A glycine, the one residue with no side chain, lies in a strand of the target, a GAF domain-containing protein from Streptosporangiaceae. Hydrophobic residues and acidic side chains surround it, and the starting nanobody was modelled with its CDR3 loop lying across it.

Target sequence: MASDAPSVLENILTGMADLAGVDGAALMLLDGQDRLRAIGATDDDGVLLESAQESVGDGPAIESAASGGLVAIPDLHAARPVGFPNVAVHAPPVRAVLSVPLIEDRELIGVLDFYARDGRVWDRTEAEAGARLGELMVIVLQVLAEIRTDRAPSGQL

Starting nanobody: QVQLQESGGGLVQAGGSLRLSCAGSGRLSSYNLVAWFRQAPGKEREFVSSIRWSDGYTVYRDSVKGRFTIARDNAANAVYLQMNSLKPEDTAVYYCAAIRRFPLIAYWGQGTQVTVSS

The predicted pose of the binder on its target:
């Protein structure tokens, strides 16, 4: 039985967005040169959000990666320092963002973004739920990496 | 992987209109969205508009909303960008991209030049 890691990740990400009570979720991972790369999103709004942050080199995910902490933005379109208007212009539908750093063995490996199309004040319960889902995502990524290494799909040597 | 070809660019006076086309060598319906980006000399590439293939949901950059309209055509396997009330600041090379959202992969066209004279 072959496991399609992108399909599995998308389904898990969708479930996490549902559990977090938000409109969507998206994933960025660090590459070999410590740059965040957009990996995917549960919908097109997340594609715009992650692509914008990657292209601009700024945004709540970039700041979360730099600090190693959660970044909670009530409205991405707000003026600095509350929002990121330089990013928001490229992702018009996205308002609220919660960026959760993905940390494996004290090492940052990526960022999990939760987003909503309406403004939102992120309370402690929501932030803690996001953090727990980030920890779960790290485990998911570890498991999927082990599966792909064992199978070597298109590179089946 | 899809190959995209833009057409319809050119020189137009301010206030004029142009219609850009983006044709795919493969089925555009196999992608989550098709988007237009633009890049002026010395500036970063910027989002212009997108359309989700499954249901036609559209997004626009605020500065073009009400002036530009994106549409898809399943039969022609193409996406169009109708640009009305063009301004000199709309001058750029316009690129289309077919995008899968997971994993996020974008396939870019070669671009078409739009020049709006004042």
């Amino acid at each position: 039985m072959a496991s399609d890691a992108p399909s599995v990740l998308e389904n898990i990400l969708t479930g996490m967005a549902d559990l977090a009570g938000v409109d969507g979720a998206a994933l960025m991972l660090l590459d070999g040169q410590d740059r965040l790369r957009a990996i995917g999103a549960t919908d097109d709004d997340g594609v715009l959000l992650e692509s914008a942050q990657e292209s601009v080199g700024d945004g709540p995910a970039i700041e979360s990666a730099a600090s190693g902490g959660l970044v909670a933005i009530p409205d991405l379109h707000a003026a600095r320092p509350v929002g990121f208007p330089n990013v928001a212009v490229h992702a018009p539908p996205v308002r609220a963002v919660l960026s959760v750093p993905l940390i494996e063995d004290r090492e940052l490996i990526g960022v999990l973004d939760f987003y909503a199309r309406d403004g939102r004040v992120w309370d402690r319960t929501e932030a803690e739920a996001g953090a727990r889902l980030g920890e779960l995502m790290v485990i998911v990524l570890q498991v999927l990496a082990e599966i792909r290494t064992d199978r070597a799909p298109s590179g089946q040597l | 992987q899809v190959q995209l070809q833009e057409s319809g660019g050119g020189l137009v006076q301010a206030g004029g209109s142009l219609r850009l086309s983006c044709a795919g060598s493969g089925r555009l319906s196999s992608y989550n969205l098709v988007a237009w980006f633009r890049q002026a000399p010395g500036k970063e590439r910027e989002f212009v508009s997108s359309i989700r293939w499954s249901d036609g949901y559209t997004v626009y950059r605020d500065s073009v909303k009400g002036r530009f309209t994106i549409a898809r055509d399943n039969a022609a396997n193409a996406v169009y960008l109708q640009m009305n009330s063009l301004k000199p600041e709309d001058t750029a090379v316009y690129y289309c991209a077919a995008i899968r959202r997971f994993p996020l992969i974008a396939y870019w066209g070669q671009g078409t030049q739009v020049t709006v004279s004042s």

All structures and changes in binding described here were computed by a model that assesses predicted interfaces, and none was measured. Each mutant was built on and compared with the working design, the best nanobody up to that point. Residues are numbered sequentially along each chain, without an antibody numbering scheme.

## Mutant 1: the far end of CDR3

Ala106→Lys changed a CDR3 residue that had no steady contact with the target. The mutation was expected to enhance affinity, and this mutant became the working design. Lys106 formed a hydrogen bond with the target's Ser51, probably because its long side chain could reach a helix that alanine could not. Elsewhere, framework Arg61 met target Val89, while the nanobody's Pro103 lost touch with target Pro6.

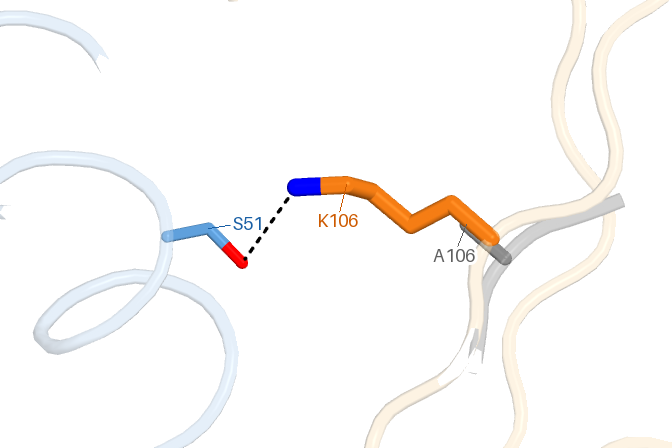
Ala106→Lys near target Ser51, with the old side chain gray, the new one orange and target residues blue. Dashes in these pictures mark polar contacts in a single prediction; only those that persist from model to model count as bonds in the text.

## Mutant 2: an acid in CDR1

Asn32→Asp placed a negative charge on a residue that only grazed the target's Asp44. Affinity was expected to fall. Asp32 still made only glancing contact, and the nanobody's Arg101 lost its packing against target Ala41 and Val47. Repulsion from this acidic stretch of the target is a plausible cause.

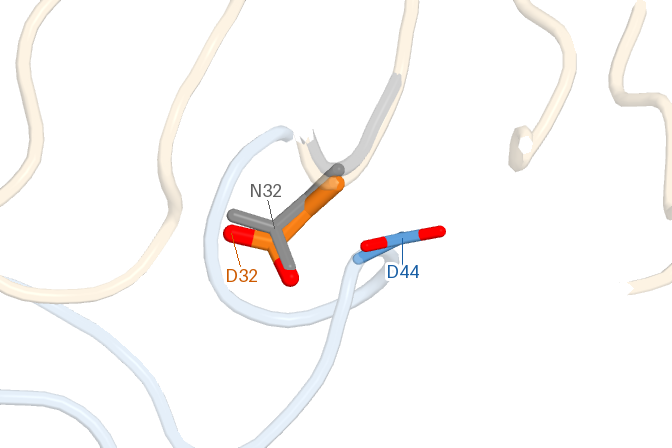
Asn32→Asp beside target Asp44.

## Mutant 3: positions 57 and 100

In Tyr57→Arg + Arg100→Ser, the CDR2 tyrosine had brushed the target's Asp45 and Pro93, while the CDR3 arginine had no lasting contact. The pair was expected to enhance affinity, and both mutations joined Lys106 in the working design. Arg57 formed a salt bridge with Asp45, despite lying near the like charge of target Arg117, and Ser100 stayed clear of the target. The salt bridge is an appealing explanation, but neither mutation was tested alone.

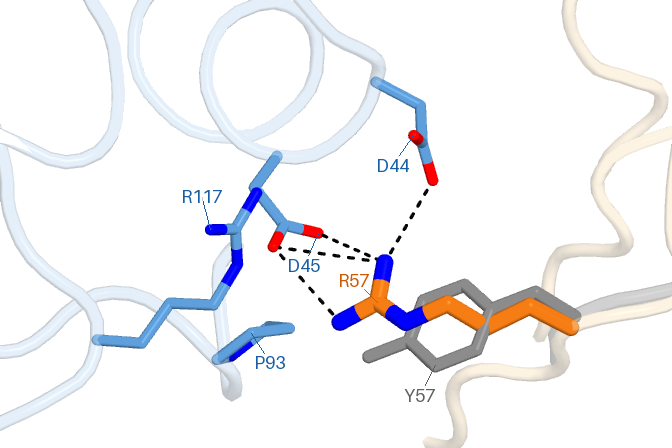
Tyr57→Arg with target Asp44, Asp45, Pro93 and Arg117.

## Mutant 4: leucine in the middle of CDR3

Phe102→Leu replaced a ring that nestled among the target's Pro6, Leu9, Glu10, Leu13, Gly40 and Ala41. Predicted affinity was essentially unchanged, and the working design kept its phenylalanine. Leu102 reached only Leu9, Glu10 and Gly40. Covering this central patch with a sizeable hydrophobic group apparently mattered more than having an aromatic ring.

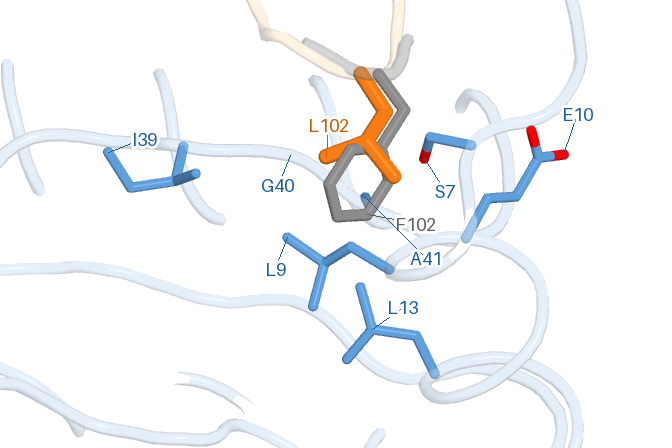
Phe102→Leu among target Leu9, Glu10, Leu13, Gly40 and Ala41.

## Mutant 5: neighbours in CDR3

Arg101→Ser + Phe102→Arg changed that ring and the residue before it. Arg101 had formed a salt bridge with target Glu10, paired backbones with Ala41, hydrogen-bonded to the backbone of Ala41 and Thr42, and rested against those residues, Asp43 and Val47. A large loss of affinity was expected. The model could not place the mutant reliably, so no new contacts could be read. Losing the polar network and putting a charge on a hydrophobic patch could each have contributed.

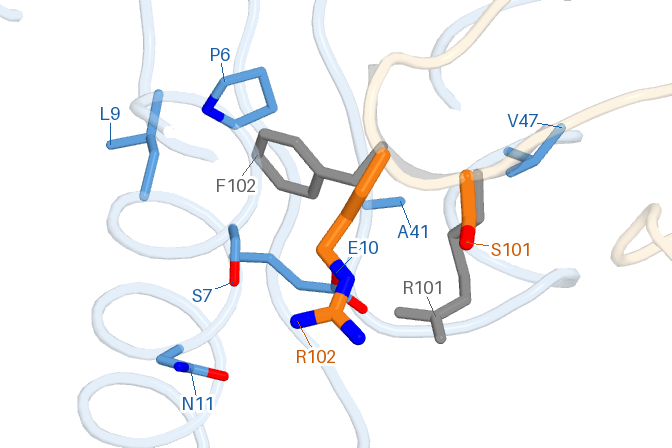
Arg101→Ser + Phe102→Arg laid onto the earlier design's pose, with target Pro6, Leu9, Glu10, Ala41 and Val47.

## Mutant 6: positions 57 and 101

Arg57→Gly + Arg101→Lys altered the arginines that paired with target Asp45 and Glu10, respectively. Together they were expected to reduce affinity. Gly57 made no steady contact. Lys101 kept the salt bridge and backbone pairing but lost the other hydrogen bonds to target Ala41 and Thr42, and the nanobody's Leu104 left target Gly40. Lysine supplies charge without arginine's broad hydrogen-bonding head, although the missing Asp45 bridge could also explain the loss.

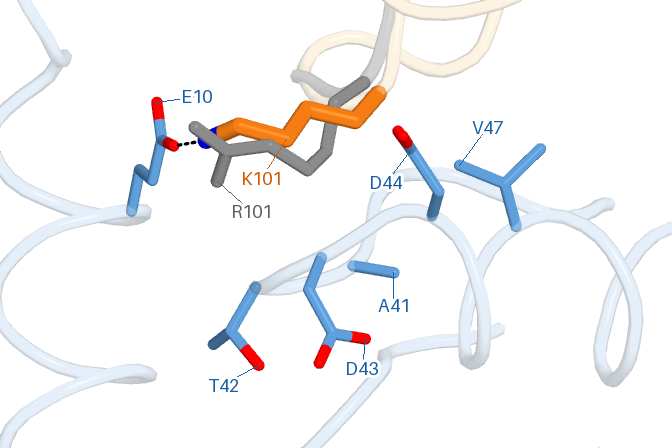
Arg101→Lys with target Glu10, Ala41, Thr42, Asp43 and Val47.

## Mutant 7: positions 59 and 102

Val59→Phe + Phe102→Thr enlarged a CDR2 residue seated against target Leu48, Pro92 and Pro93, and shrank the ring over target Gly40. This combination was expected to reduce affinity sharply. No dependable binding arrangement emerged. Crowding at position 59, poor hydrophobic cover at 102, or both may have been responsible.

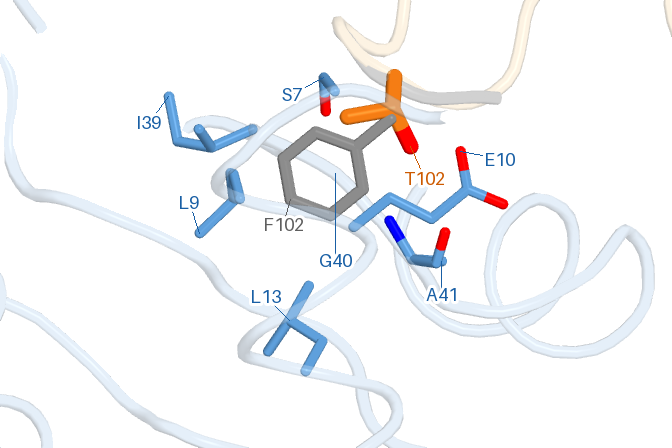
Phe102→Thr near target Leu9, Glu10, Leu13 and Gly40.

## Mutant 8: a ring at position 104

Leu104→Tyr changed a CDR3 residue that paired backbones with target Ile39 and lay against Gly40 and Val47. Lower affinity was expected. Tyr104 kept the pairing, touched target Ala38, Ile39 and Val47, and hydrogen-bonded to Ser51. However, it left Gly40, and the nanobody's Arg101 lost its packing against target Ala41 and Val47. The ring may have gained its contacts at the cost of the loop's overall fit.

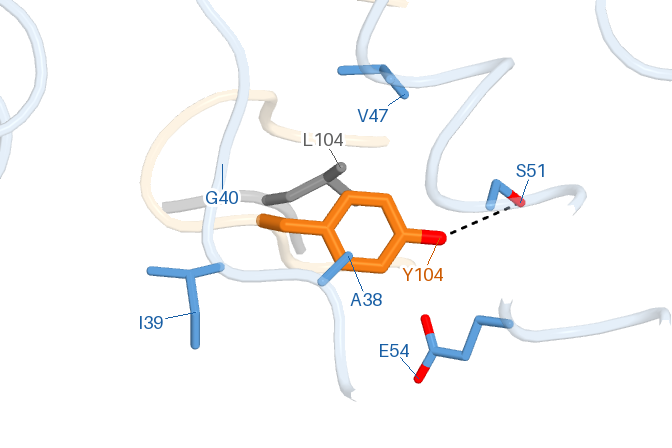
Leu104→Tyr with target Ala38, Ile39, Gly40, Val47 and Ser51.

## Mutant 9: positions 52 and 102

Arg52→Ser + Phe102→Gln replaced CDR2's salt-bridge partner for target Asp44, along with the ring beside target Leu9 and Leu13. The expected result was a steep drop in affinity. Ser52 offered Asp44 only a hydrogen bond, while the nanobody's Arg101 picked up a salt bridge to it. Gln102 touched target Ser7, Leu9, Glu10 and Gly40 and hydrogen-bonded to the Ala41 backbone. These polar contacts probably could not repay the lost charge and hydrophobic cover, whose separate costs are unknown.

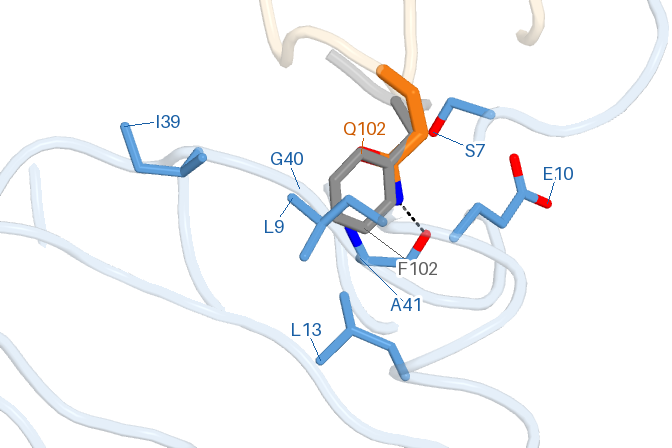
Phe102→Gln with target Ser7, Leu9, Glu10, Gly40 and Ala41.

## Mutant 10: a ring in CDR1

Leu33→Tyr enlarged a residue resting against the target's Asp44. It was expected to reduce affinity greatly. Tyr33 also reached target Val47, and the nanobody's Phe102 met target Ile39. Meanwhile, Arg101 lost its packing against target Ala41 and Val47, and Leu104 left target Gly40. The tyrosine seems to have competed with CDR3 for space near Val47.

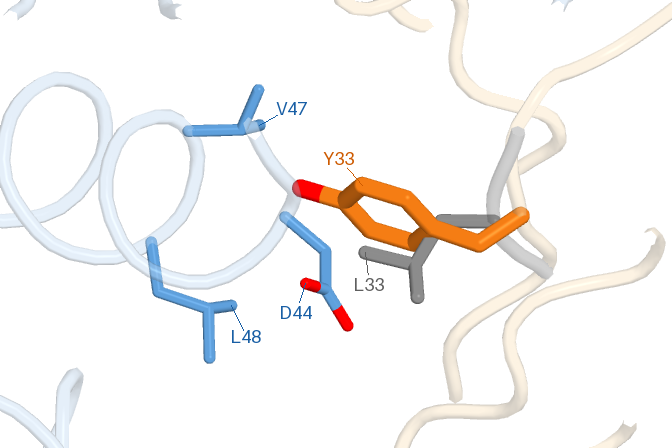
Leu33→Tyr with target Asp44, Val47 and Leu48.

## Mutant 11: the CDR3 proline

Pro103→Leu replaced a residue whose only partner in the working design was target Pro6. Affinity was expected to decline severely, and the model found no convincing placement. So modest a contact hardly explains this. Proline restricts the backbone, and it may have held the neighbouring Phe102 and Leu104 in position.

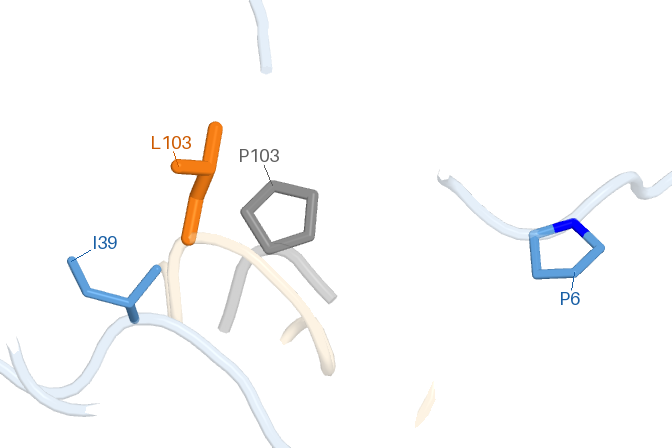
Pro103→Leu near target Pro6 and Ile39.

## Mutant 12: leucine in CDR2

Val59→Leu added one carbon to the side chain that met target Leu48, Pro92 and Pro93. The mutation was expected to cost a great deal of affinity. Leu59 retained only Pro93, while the nanobody's Leu33 came into contact with target Leu48. This patch appears to suit valine's compact, branched shape, so hydrophobicity alone was probably insufficient.

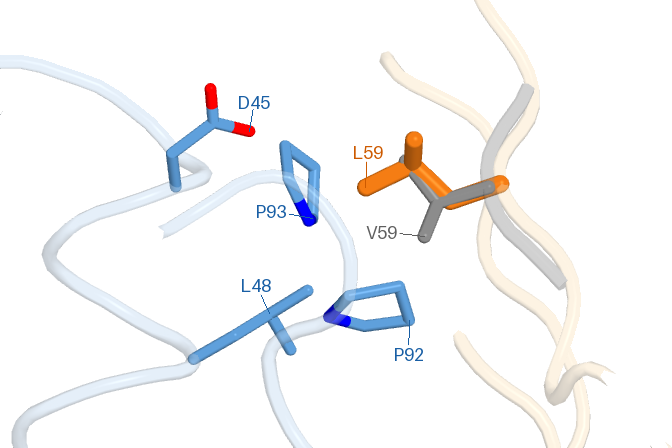
Val59→Leu with target Asp45, Leu48, Pro92 and Pro93.

## Mutant 13: serine and proline in CDR3

Arg101→Ser + Leu104→Pro changed the residues that paired backbones with target Ala41 and Ile39. Much weaker binding was expected, and the modelled complex was too uncertain to interpret. Serine cannot replace arginine's salt bridge to target Glu10, and proline has no backbone NH to donate to a strand. Either could have loosened the loop.

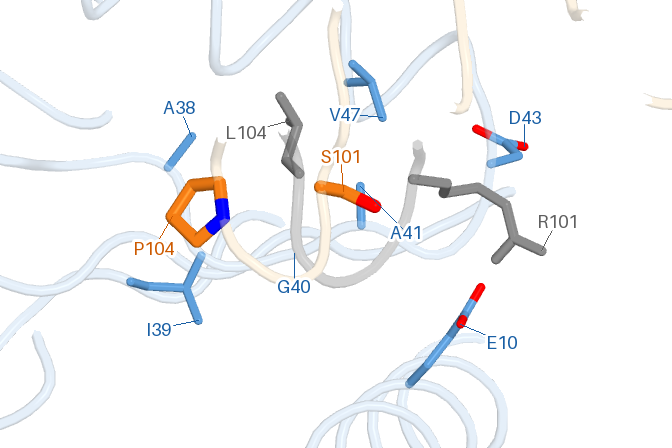
Arg101→Ser + Leu104→Pro with target Glu10, Ile39, Gly40, Ala41 and Val47.

## Mutant 14: glutamate and glutamine in CDR3

Arg101→Glu + Leu104→Gln reversed the charge facing target Glu10 and made the side chain on target Val47 polar. The pair was expected to reduce affinity heavily. With no trustworthy structure, the reasons rest on chemistry: glutamate would repel the target's Glu10 and Asp43, and glutamine would cover Val47 less favorably than leucine.

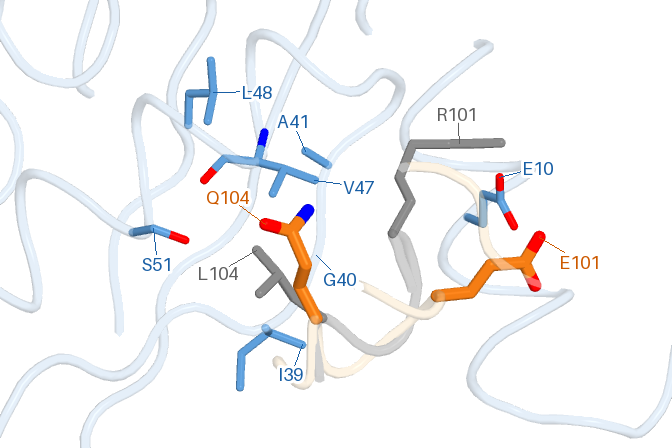
Arg101→Glu + Leu104→Gln laid onto the earlier design's pose, with target Glu10, Ile39, Ala41 and Val47.

## Mutant 15: positions 102 and 104

Phe102→Leu + Leu104→Ala trimmed both hydrophobic side chains that touched target Gly40. A major reduction in affinity was expected. Leu102 made the same contacts as in mutant 4, and Arg101 settled against target Glu10. Ala104 kept its backbone bond to target Ile39 and touched that residue and Ala38, but left Gly40 and Val47. Since Phe102→Leu alone had been neutral, the loss points to the small side chain at 104, at least alongside Leu102.

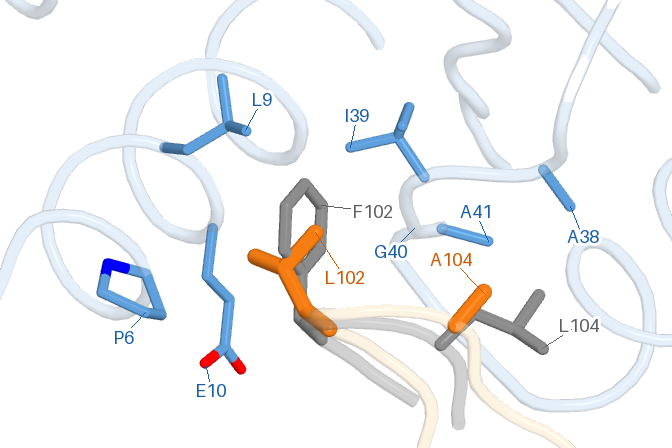
Phe102→Leu + Leu104→Ala with target Leu9, Glu10, Ala38, Ile39 and Gly40.

## Mutant 16: a pair of lysines

Arg57→Lys + Phe102→Lys kept a positive charge opposite target Asp45 and added one where the ring had met target Leu9 and Leu13. Affinity was expected to suffer badly, and the nanobody's position could not be established. Burying a charge at 102 looks the harsher change, though this mutant did not separate the two.

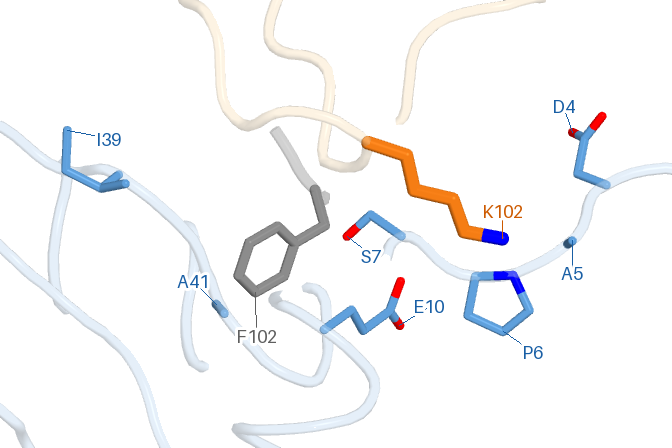
Phe102→Lys near target Pro6, Ser7, Glu10, Ile39 and Ala41.

## Mutant 17: a charge at position 104

Leu104→Arg replaced the leucine lying against target Gly40 and Val47. This was expected to reduce affinity. Arg104 kept the backbone bond to target Ile39, touched Ala38, hydrogen-bonded to Ser51 and formed a salt bridge with Glu54. The nanobody's Ile99 moved against target Val47, while Arg101 lost its packing there and on Ala41. As with tyrosine, new polar bonds apparently did not make up for leucine's fit.

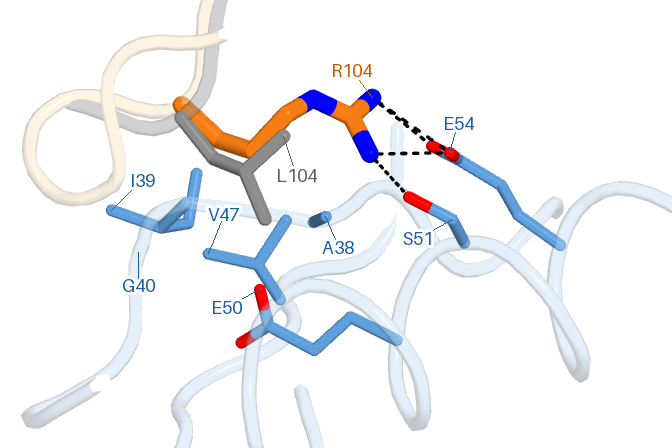
Leu104→Arg with target Ala38, Ile39, Val47, Ser51 and Glu54.

## Mutant 18: glycine and methionine

Arg57→Gly + Arg101→Met removed the charges paired with target Asp45 and Glu10. The mutations were expected to reduce affinity drastically, and no credible complex was obtained. Mutant 6 had differed only in having lysine at 101, and it had lost less. That comparison suggests that position 101 needs positive charge as well as length.

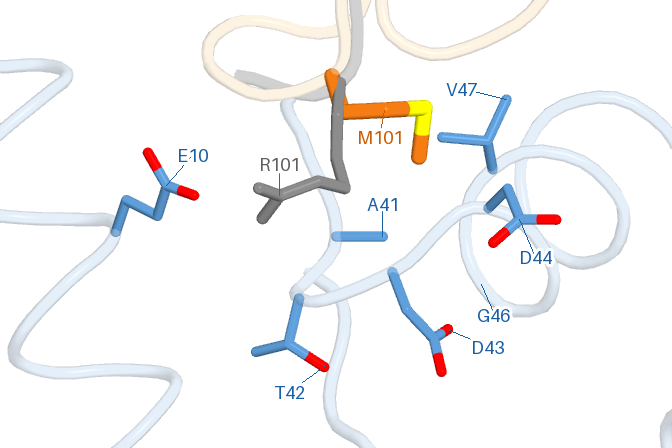
Arg101→Met laid onto the earlier design's pose, with target Glu10, Ala41, Thr42, Asp43 and Val47.

## What the target wants

The best design was mutant 3, carrying Tyr57→Arg + Arg100→Ser + Ala106→Lys. It was expected to bind far more tightly than the starting nanobody, and its interface was modelled with confidence. The Lys106 hydrogen bond was not among its steady contacts, so the reason for that mutation's benefit remained uncertain.

Final nanobody: QVQLQESGGGLVQAGGSLRLSCAGSGRLSSYNLVAWFRQAPGKEREFVSSIRWSDGRTVYRDSVKGRFTIARDNAANAVYLQMNSLKPEDTAVYYCAAISRFPLIKYWGQGTQVTVSS

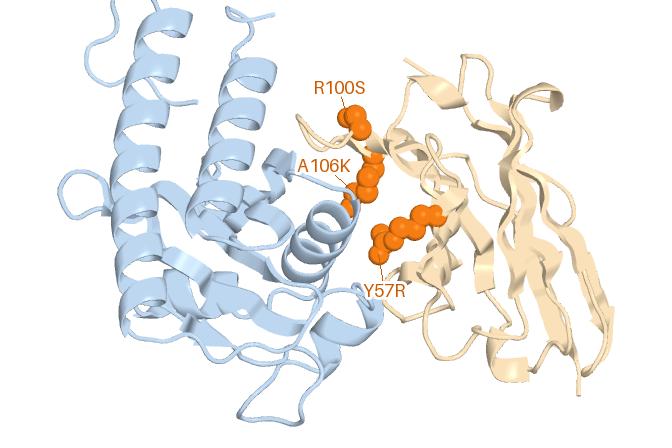
The final complex, with the target pale blue, the nanobody pale orange and the side chains that differ from the start as orange spheres.

The predictions favored a CDR3 that paired backbones with the target's Ile39 and Ala41. In that loop, they favored arginine at 101 for target Glu10 and the nearby backbone, phenylalanine or leucine at 102 over target Gly40, proline at 103, and leucine at 104 against target Val47.

Outside CDR3, the favored design set Arg52 and Arg57 against the target's Asp44 and Asp45, with Leu33 also resting on Asp44. Compact Val59 covered target Leu48, Pro92 and Pro93 beside framework Phe47, which was never varied.

The predictions argued against acids facing this acidic surface, extra bulk at 33 or 59, and replacing Pro103 or Leu104. Polar or charged residues at 102 also fared poorly, though always alongside another mutation. Gains came from changing positions that had made little or no contact, whereas extra contacts within the fitted core tended to displace existing ones.